Biochemist: What surface of the target does this nanobody cover?

Structural biologist: A mostly helical face of a Clostridium branched-chain amino acid ABC transporter substrate-binding protein, mixing hydrophobic and acidic side chains. All structures and binding changes here are predicted, not measured.

Biochemist: The target sequence is: MAVSDKDKIDSIGTDSGFGNIILTIDDDLSWRNEYDHLNILQDKINSYLEFIDNGELYKNYPDAEGKRIEILINFKNGITPKCQAYLNRVRNKLIILGINVVYNIED

The starting nanobody, our first template, is: QLQLVESGGGLVQPGGSLRLSCEASGFTSSISVMGWYRQAPGKQRELVAFIFFAGRANYADSVKGRFTISRDNAKNTVYLQMNSLRPEDTAIYYCAKLVLPRNSPYLALTMYWGKGTPVTVSS

Predicted structure:
Amino acid sequence: MAVSDKDKIDSIGTDSGFGNIILTIDDDLSWRNEYDHLNILQDKINSYLEFIDNGELYKNYPDAEGKRIEILINFKNGITPKCQAYLNRVRNKLIILGINVVYNIED
Amino acid sequence: QLQLVESGGGLVQPGGSLRLSCEASGFTSSISVMGWYRQAPGKQRELVAFIFFAGRANYADSVKGRFTISRDNAKNTVYLQMNSLRPEDTAIYYCAKLVLPRNSPYLALTMYWGKGTPVTVSS
Repeated sequence: MAVSDKDKIDSIGTDSGFGNIILTIDDDLSWRNEYDHLNILQDKINSYLEFIDNGELYKNYPDAEGKRIEILINFKNGITPKCQAYLNRVRNKLIILGINVVYNIED
Repeated sequence: QLQLVESGGGLVQPGGSLRLSCEASGFTSSISVMGWYRQAPGKQRELVAFIFFAGRANYADSVKGRFTISRDNAKNTVYLQMNSLRPEDTAIYYCAKLVLPRNSPYLALTMYWGKGTPVTVSS
């Protein structure tokens, strides 16, 4: 459902043009408590990584085999510089594993 | 205590084979992505291969077809079978494990490293 629900994949789909698997996080939290927001987001990303690592992604979505994986975070309330820096560090560590991390800011 | 214990390195002639092992102990992370990196003198550390808990593996282009990574989850051990070794494979080989810092505020994933095991391929 959303970023605060750490045990769920909010949505999963394919990139229409290239067959990447897109695991989407819906981040609806405000930035009033940035520390708590970043910890909630970290826990959510970690749960997505567990879903990939333990093979549940491929059990539920066999067509994901051989495809690149993208974790997409949709921010409803913008993003902070600390969050950008955090996501850049995560992306840099995961890209060599075939996992990209990107974000969008909703209108 | 967290440990990655490597073994199996050594001196081998070109065309030879070696099998590296890495046993992990003390880790409580829910992710078990493990792999091998190597660092030759004067070069940056580079990925050789990695393997997910469920057994899916990826390889650097330079070792595809020659190296095989595998794991025994009951023993918390990963292996790197290195065949058709070349002088350019000479490096220190490091076991690595991706660790999730569950109690660390907004810190990114952390790579835990073994001490390394040297491999020399010399004619």

Numbering is sequential along each chain, not an antibody scheme. In the binder's CDR3, the L107 backbone hydrogen-bonds to target Q42. Does L107→I enhance binding?

Structural biologist: Yes, predicted binding is enhanced, and this becomes the template. Isoleucine only grazes Q42. Binder P101 gains a backbone hydrogen bond to target N46, while binder L109 trades its bond to target K93 for packing on V90. The benefit may come from the loop resettling.

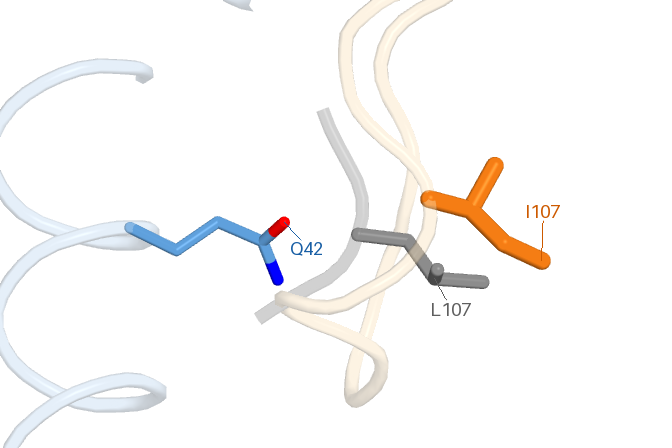
L107→I beside target Q42, with the old side chain gray, the new one orange and target residues blue. Throughout, dashed lines are the polar contacts of just the one model drawn; the description keeps to bonds found in a majority of the models.

Biochemist: Binder I31 contacts target L49, E50 and D53, binder S32 bonds to D53, and binder F50 touches target L97. Are I31→H, S32→N and F50→M tolerated together?

Structural biologist: No, much predicted affinity is lost. The latter two keep their contacts, while histidine leaves target E50 and D53 for N46. It may fit poorly against hydrophobic L49, but its effect isn't isolated.

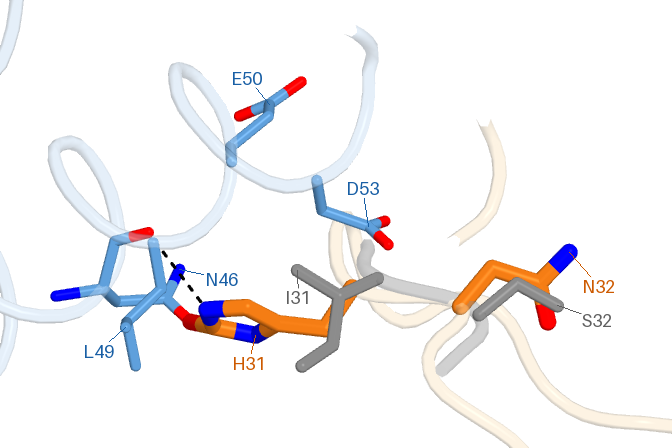
I31→H and S32→N near target N46, L49, E50 and D53.

Biochemist: In CDR2, A54 bonds backbone to backbone with target D53 and touches N54. With A54→R, would the binder hold more firmly?

Structural biologist: No, far less firmly in the model. Arginine loses that bond and reaches target Y58 and E65, while binder R56 loses its salt bridge to E65. It seems to sacrifice a backbone anchor merely to take a neighbour's partner.

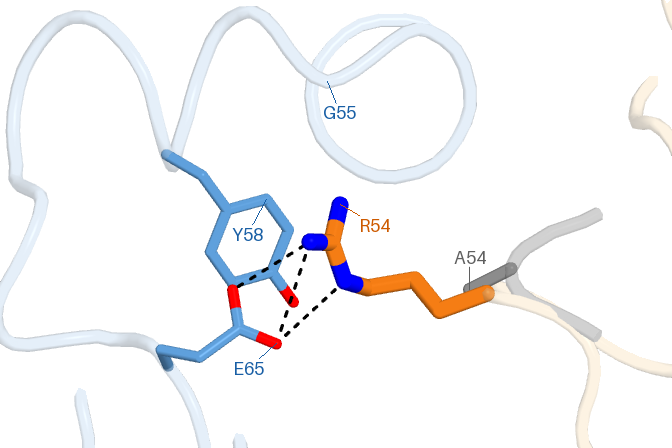
A54→R near target Y58 and E65, with the old binder laid onto the new pose.

Biochemist: Binder R56 engages target Y58 and E65, binder Y106 contacts target Y35, K82 and R89, and binder M111 grazes target K93. What would you expect from R56→D, Y106→A and M111→L?

Structural biologist: Probably much weaker binding. Aspartate loses the salt bridge, alanine shifts to target N46 and V90, and leucine brushes I96. Both charge reversal and lost aromatic packing could contribute.

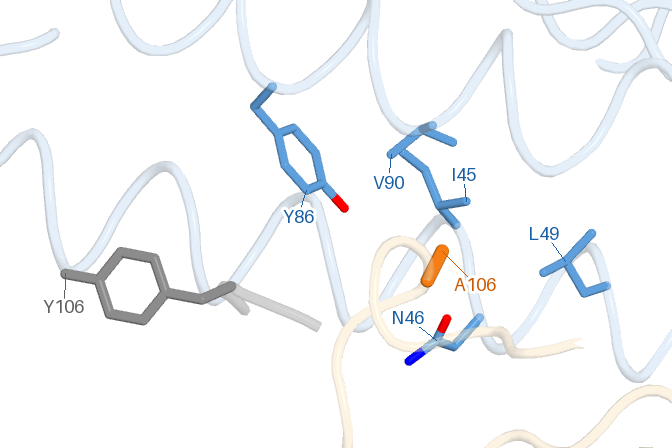
Y106→A near target N46, Y86 and V90, with the old binder laid onto the new pose.

Biochemist: What happens if we change only that partner of target Y58 and E65, with R56→E?

Structural biologist: Predicted binding gets weaker. Glutamate still lies against Y58 and bonds to the target's G66 backbone, but now faces E65 with a like charge, probably turning attraction into repulsion.

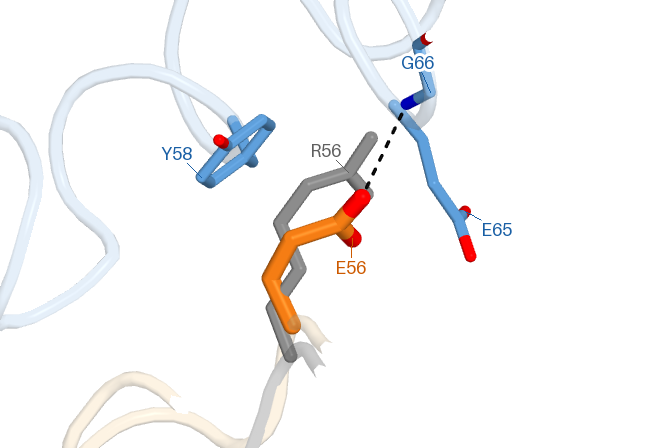
R56→E near target Y58, E65 and G66.

Biochemist: Binder I31 and A54 both contact target D53, and binder N103 bonds through its backbone to target Y35. Do I31→H, A54→Y and N103→L enhance binding?

Structural biologist: No, predicted binding is greatly diminished. No reliable pose emerges, so contacts cannot explain why.

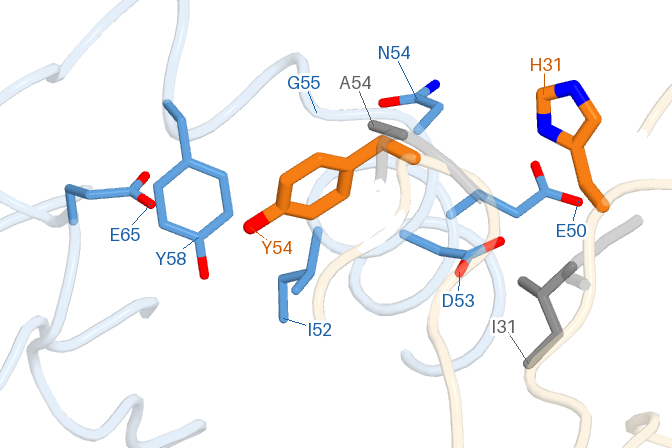
A54→Y and I31→H near target E50, D53, N54 and Y58.

Biochemist: In CDR3, P105 rests against target Y35, L38 and N39. Is P105→Y tolerated?

Structural biologist: Yes, with predicted affinity about unchanged, so the template stays. Tyrosine reaches target Y86 and makes backbone bonds to Q42 and R89, but binder Y106 loses its packing on target Y35. Gains and losses may cancel.

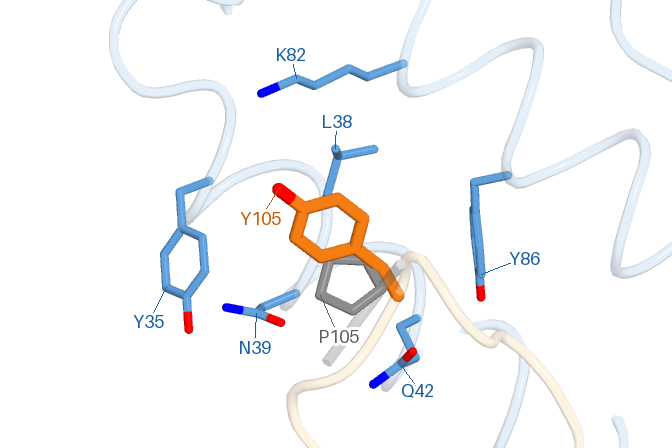
P105→Y near target Y35, L38, Q42 and Y86.

Biochemist: Binder I31 touches target L49, E50 and D53, while binder L100 and A108 touch target N46 and R89, respectively. Would I31→V, L100→A and A108→G give a firmer hold?

Structural biologist: Yes, a firmer one is predicted, and all three join the template. Valine keeps L49, alanine keeps N46, and glycine skims target Y86. Binder F53 gains a bond to the D53 backbone, though binder S30 loses its bond to E50. Smaller side chains may let the loops seat better, but no single substitution can be credited.

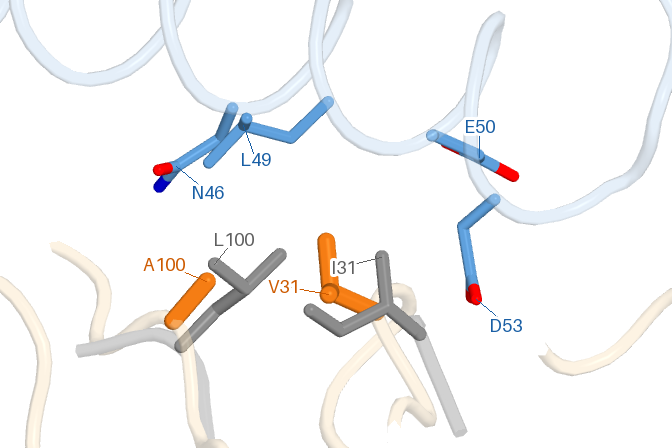
I31→V and L100→A near target N46, L49, E50 and D53.

Biochemist: Binder S32 and F53 bond to target D53, and binder N103 to target Y35. What happens with S32→Q, F53→G and N103→G?

Structural biologist: Nothing much; modelled binding is roughly unchanged, and the template stays. All those bonds survive, presumably because they use the binder's backbone.

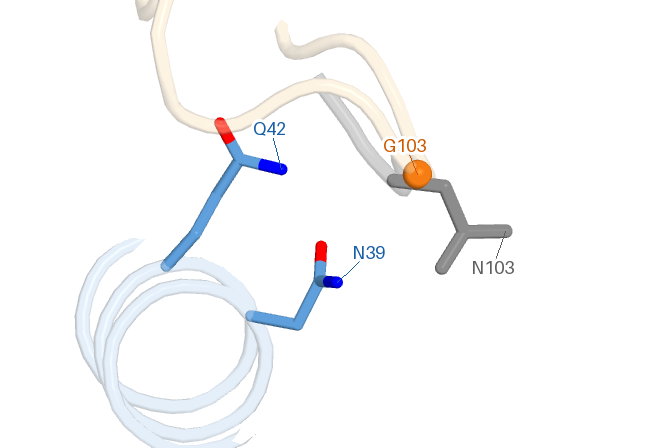
N103→G near target N39 and Q42.

Biochemist: Does S32→Q alone, at that CDR1 contact with target D53, enhance binding?

Structural biologist: No, predicted binding is essentially unaltered, and the variant isn't kept. Glutamine makes the same backbone bond, so its side chain apparently adds little.

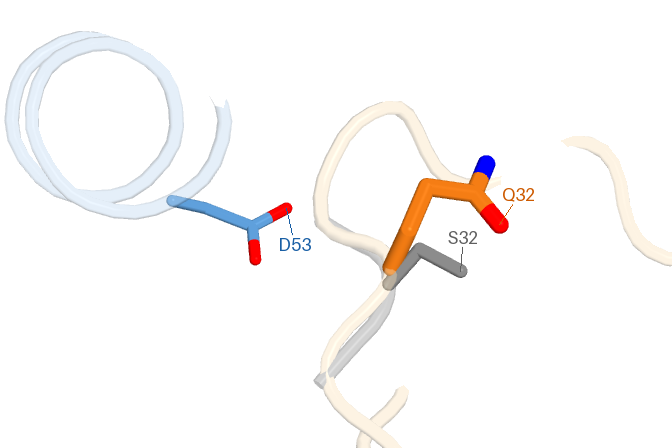
S32→Q beside target D53.

Biochemist: Binder V31 sits against target L49. Is V31→K tolerated?

Structural biologist: No, computed affinity falls sharply, and the pose is uncertain. Despite the acidic residues nearby, a long, charged side chain probably suits this hydrophobic contact poorly.

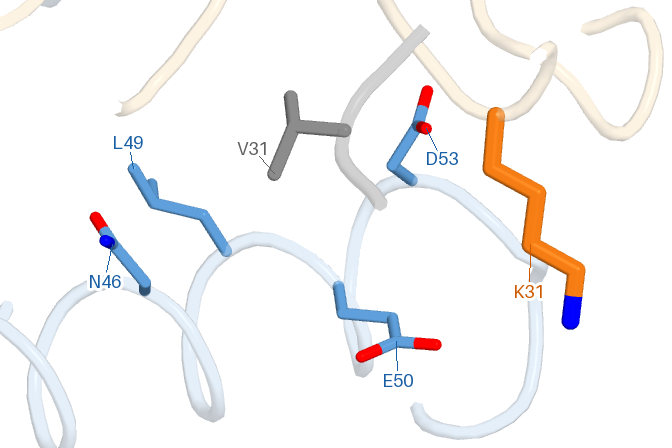
V31→K near target L49, E50 and D53, with the variant laid onto the earlier pose.

Biochemist: Binder V33, F52 and N103 contact target L97, D53 and Y35, respectively. Would a variant with V33→R, F52→R and N103→K hold more firmly?

Structural biologist: No, far less firmly by prediction, with no dependable pose. Putting charges in place of two hydrophobic side chains may be costly, but there are no contacts to confirm that.

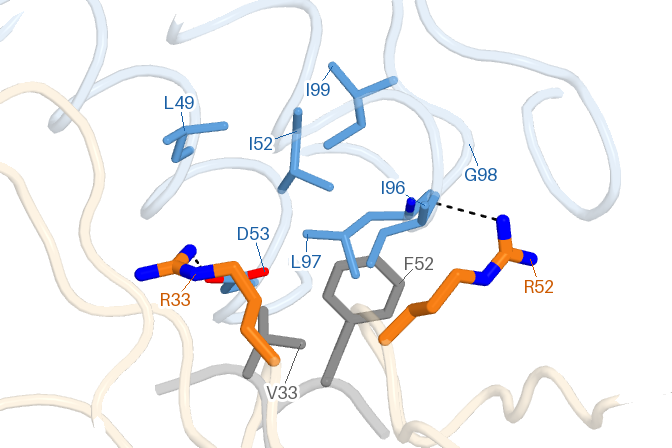
F52→R and V33→R near target L49, D53 and L97.

Biochemist: Binder F52 lies on target D53, binder R56 pairs with target E65, and binder I107 grazes target R89. What do you expect of F52→K, R56→I and I107→H?

Structural biologist: Probably a large weakening. Lysine touches target I52, D53 and Y58 without forming a salt bridge, isoleucine keeps only Y58, and histidine still grazes R89. Losing the aromatic ring or the E65 pairing could be responsible.

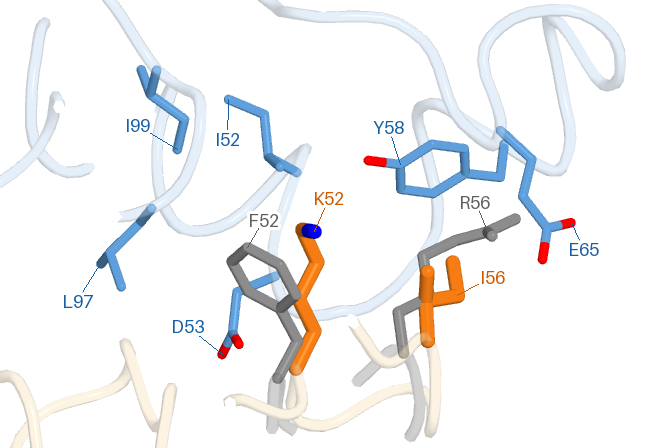
F52→K and R56→I near target I52, D53, Y58 and E65.

Biochemist: Binder S32 bonds to target D53, binder L98 brushes target L94 and L97, and binder P105 contacts target Y35, L38, N39 and R89. What happens with S32→A, L98→Q and P105→I?

Structural biologist: Predicted binding gets much weaker. Without a trustworthy pose the cause is unclear, though polar glutamine beside two leucines is one candidate.

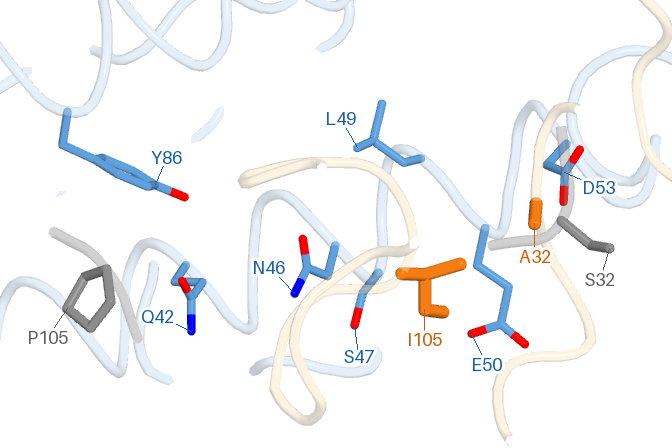
P105→I and S32→A near target Q42, D53 and Y86, with the variant laid onto the earlier pose.

Biochemist: Binder F53 leans on target D53 and bonds to it through the backbone. Does F53→L enhance binding?

Structural biologist: No, it is essentially unaltered in the model, and the template stays. Leucine preserves the bonds and also touches target N54, suggesting that the ring is dispensable.

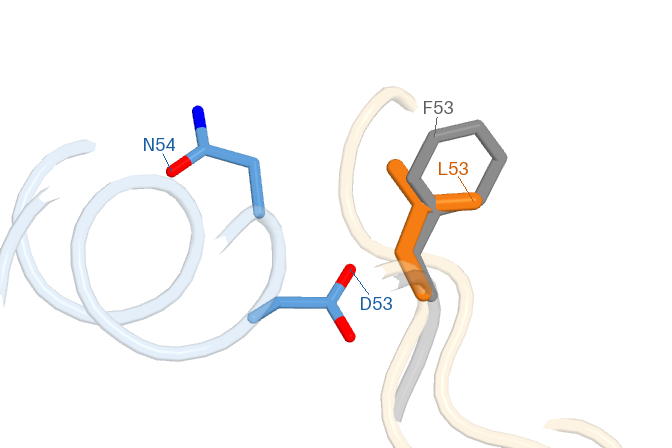
F53→L beside target D53 and N54.

Biochemist: Binder V31 touches target L49, binder R56 engages target Y58 and E65, and binder L109 nestles among target L49, K93 and L94. Are V31→T, R56→F and L109→V tolerated?

Structural biologist: No, predicted affinity drops steeply. Threonine keeps L49, phenylalanine touches Y58 and E65 but cannot form the salt bridge, and the shorter valine reaches only K93. Lost charge pairing and hydrophobic packing may both matter.

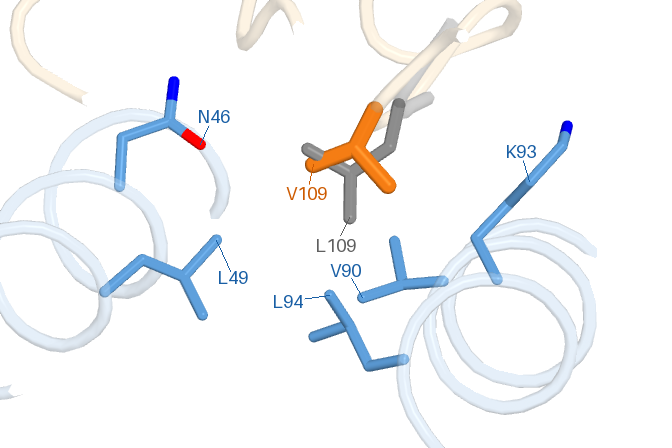
L109→V near target L49, K93 and L94.

Biochemist: Which design is best overall?

Structural biologist: The template carrying I31→V, L100→A, L107→I and A108→G, predicted to bind far better than the start. Its sequence is: QLQLVESGGGLVQPGGSLRLSCEASGFTSSVSVMGWYRQAPGKQRELVAFIFFAGRANYADSVKGRFTISRDNAKNTVYLQMNSLRPEDTAIYYCAKLVAPRNSPYIGLTMYWGKGTPVTVSS

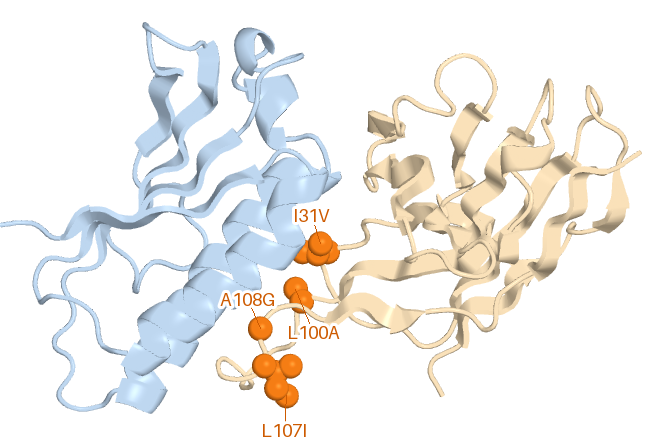
The final complex, with the target pale blue, the binder pale orange and side chains that differ from the start as orange spheres.

Biochemist: What does this target want from a binder?

Structural biologist: The predictions favor backbone hydrogen bonds from binder positions 32, 53 and 54 to target D53, with some side-chain freedom at 32 and 53 but a small alanine at 54. They also favor arginine at binder 56, facing target Y58 and E65.

Hydrophobic binder residues supply the packing: V31 and L109 against target L49, V33 and F50 against target L97, F52 against target D53, and P105 and Y106 against target Y35 and L38. Compact residues at binder 31, 100 and 108 are favored as a group, as is isoleucine at 107. The clearest things to avoid in the binder are lysine at 31, arginine at 54 and a negative charge at 56.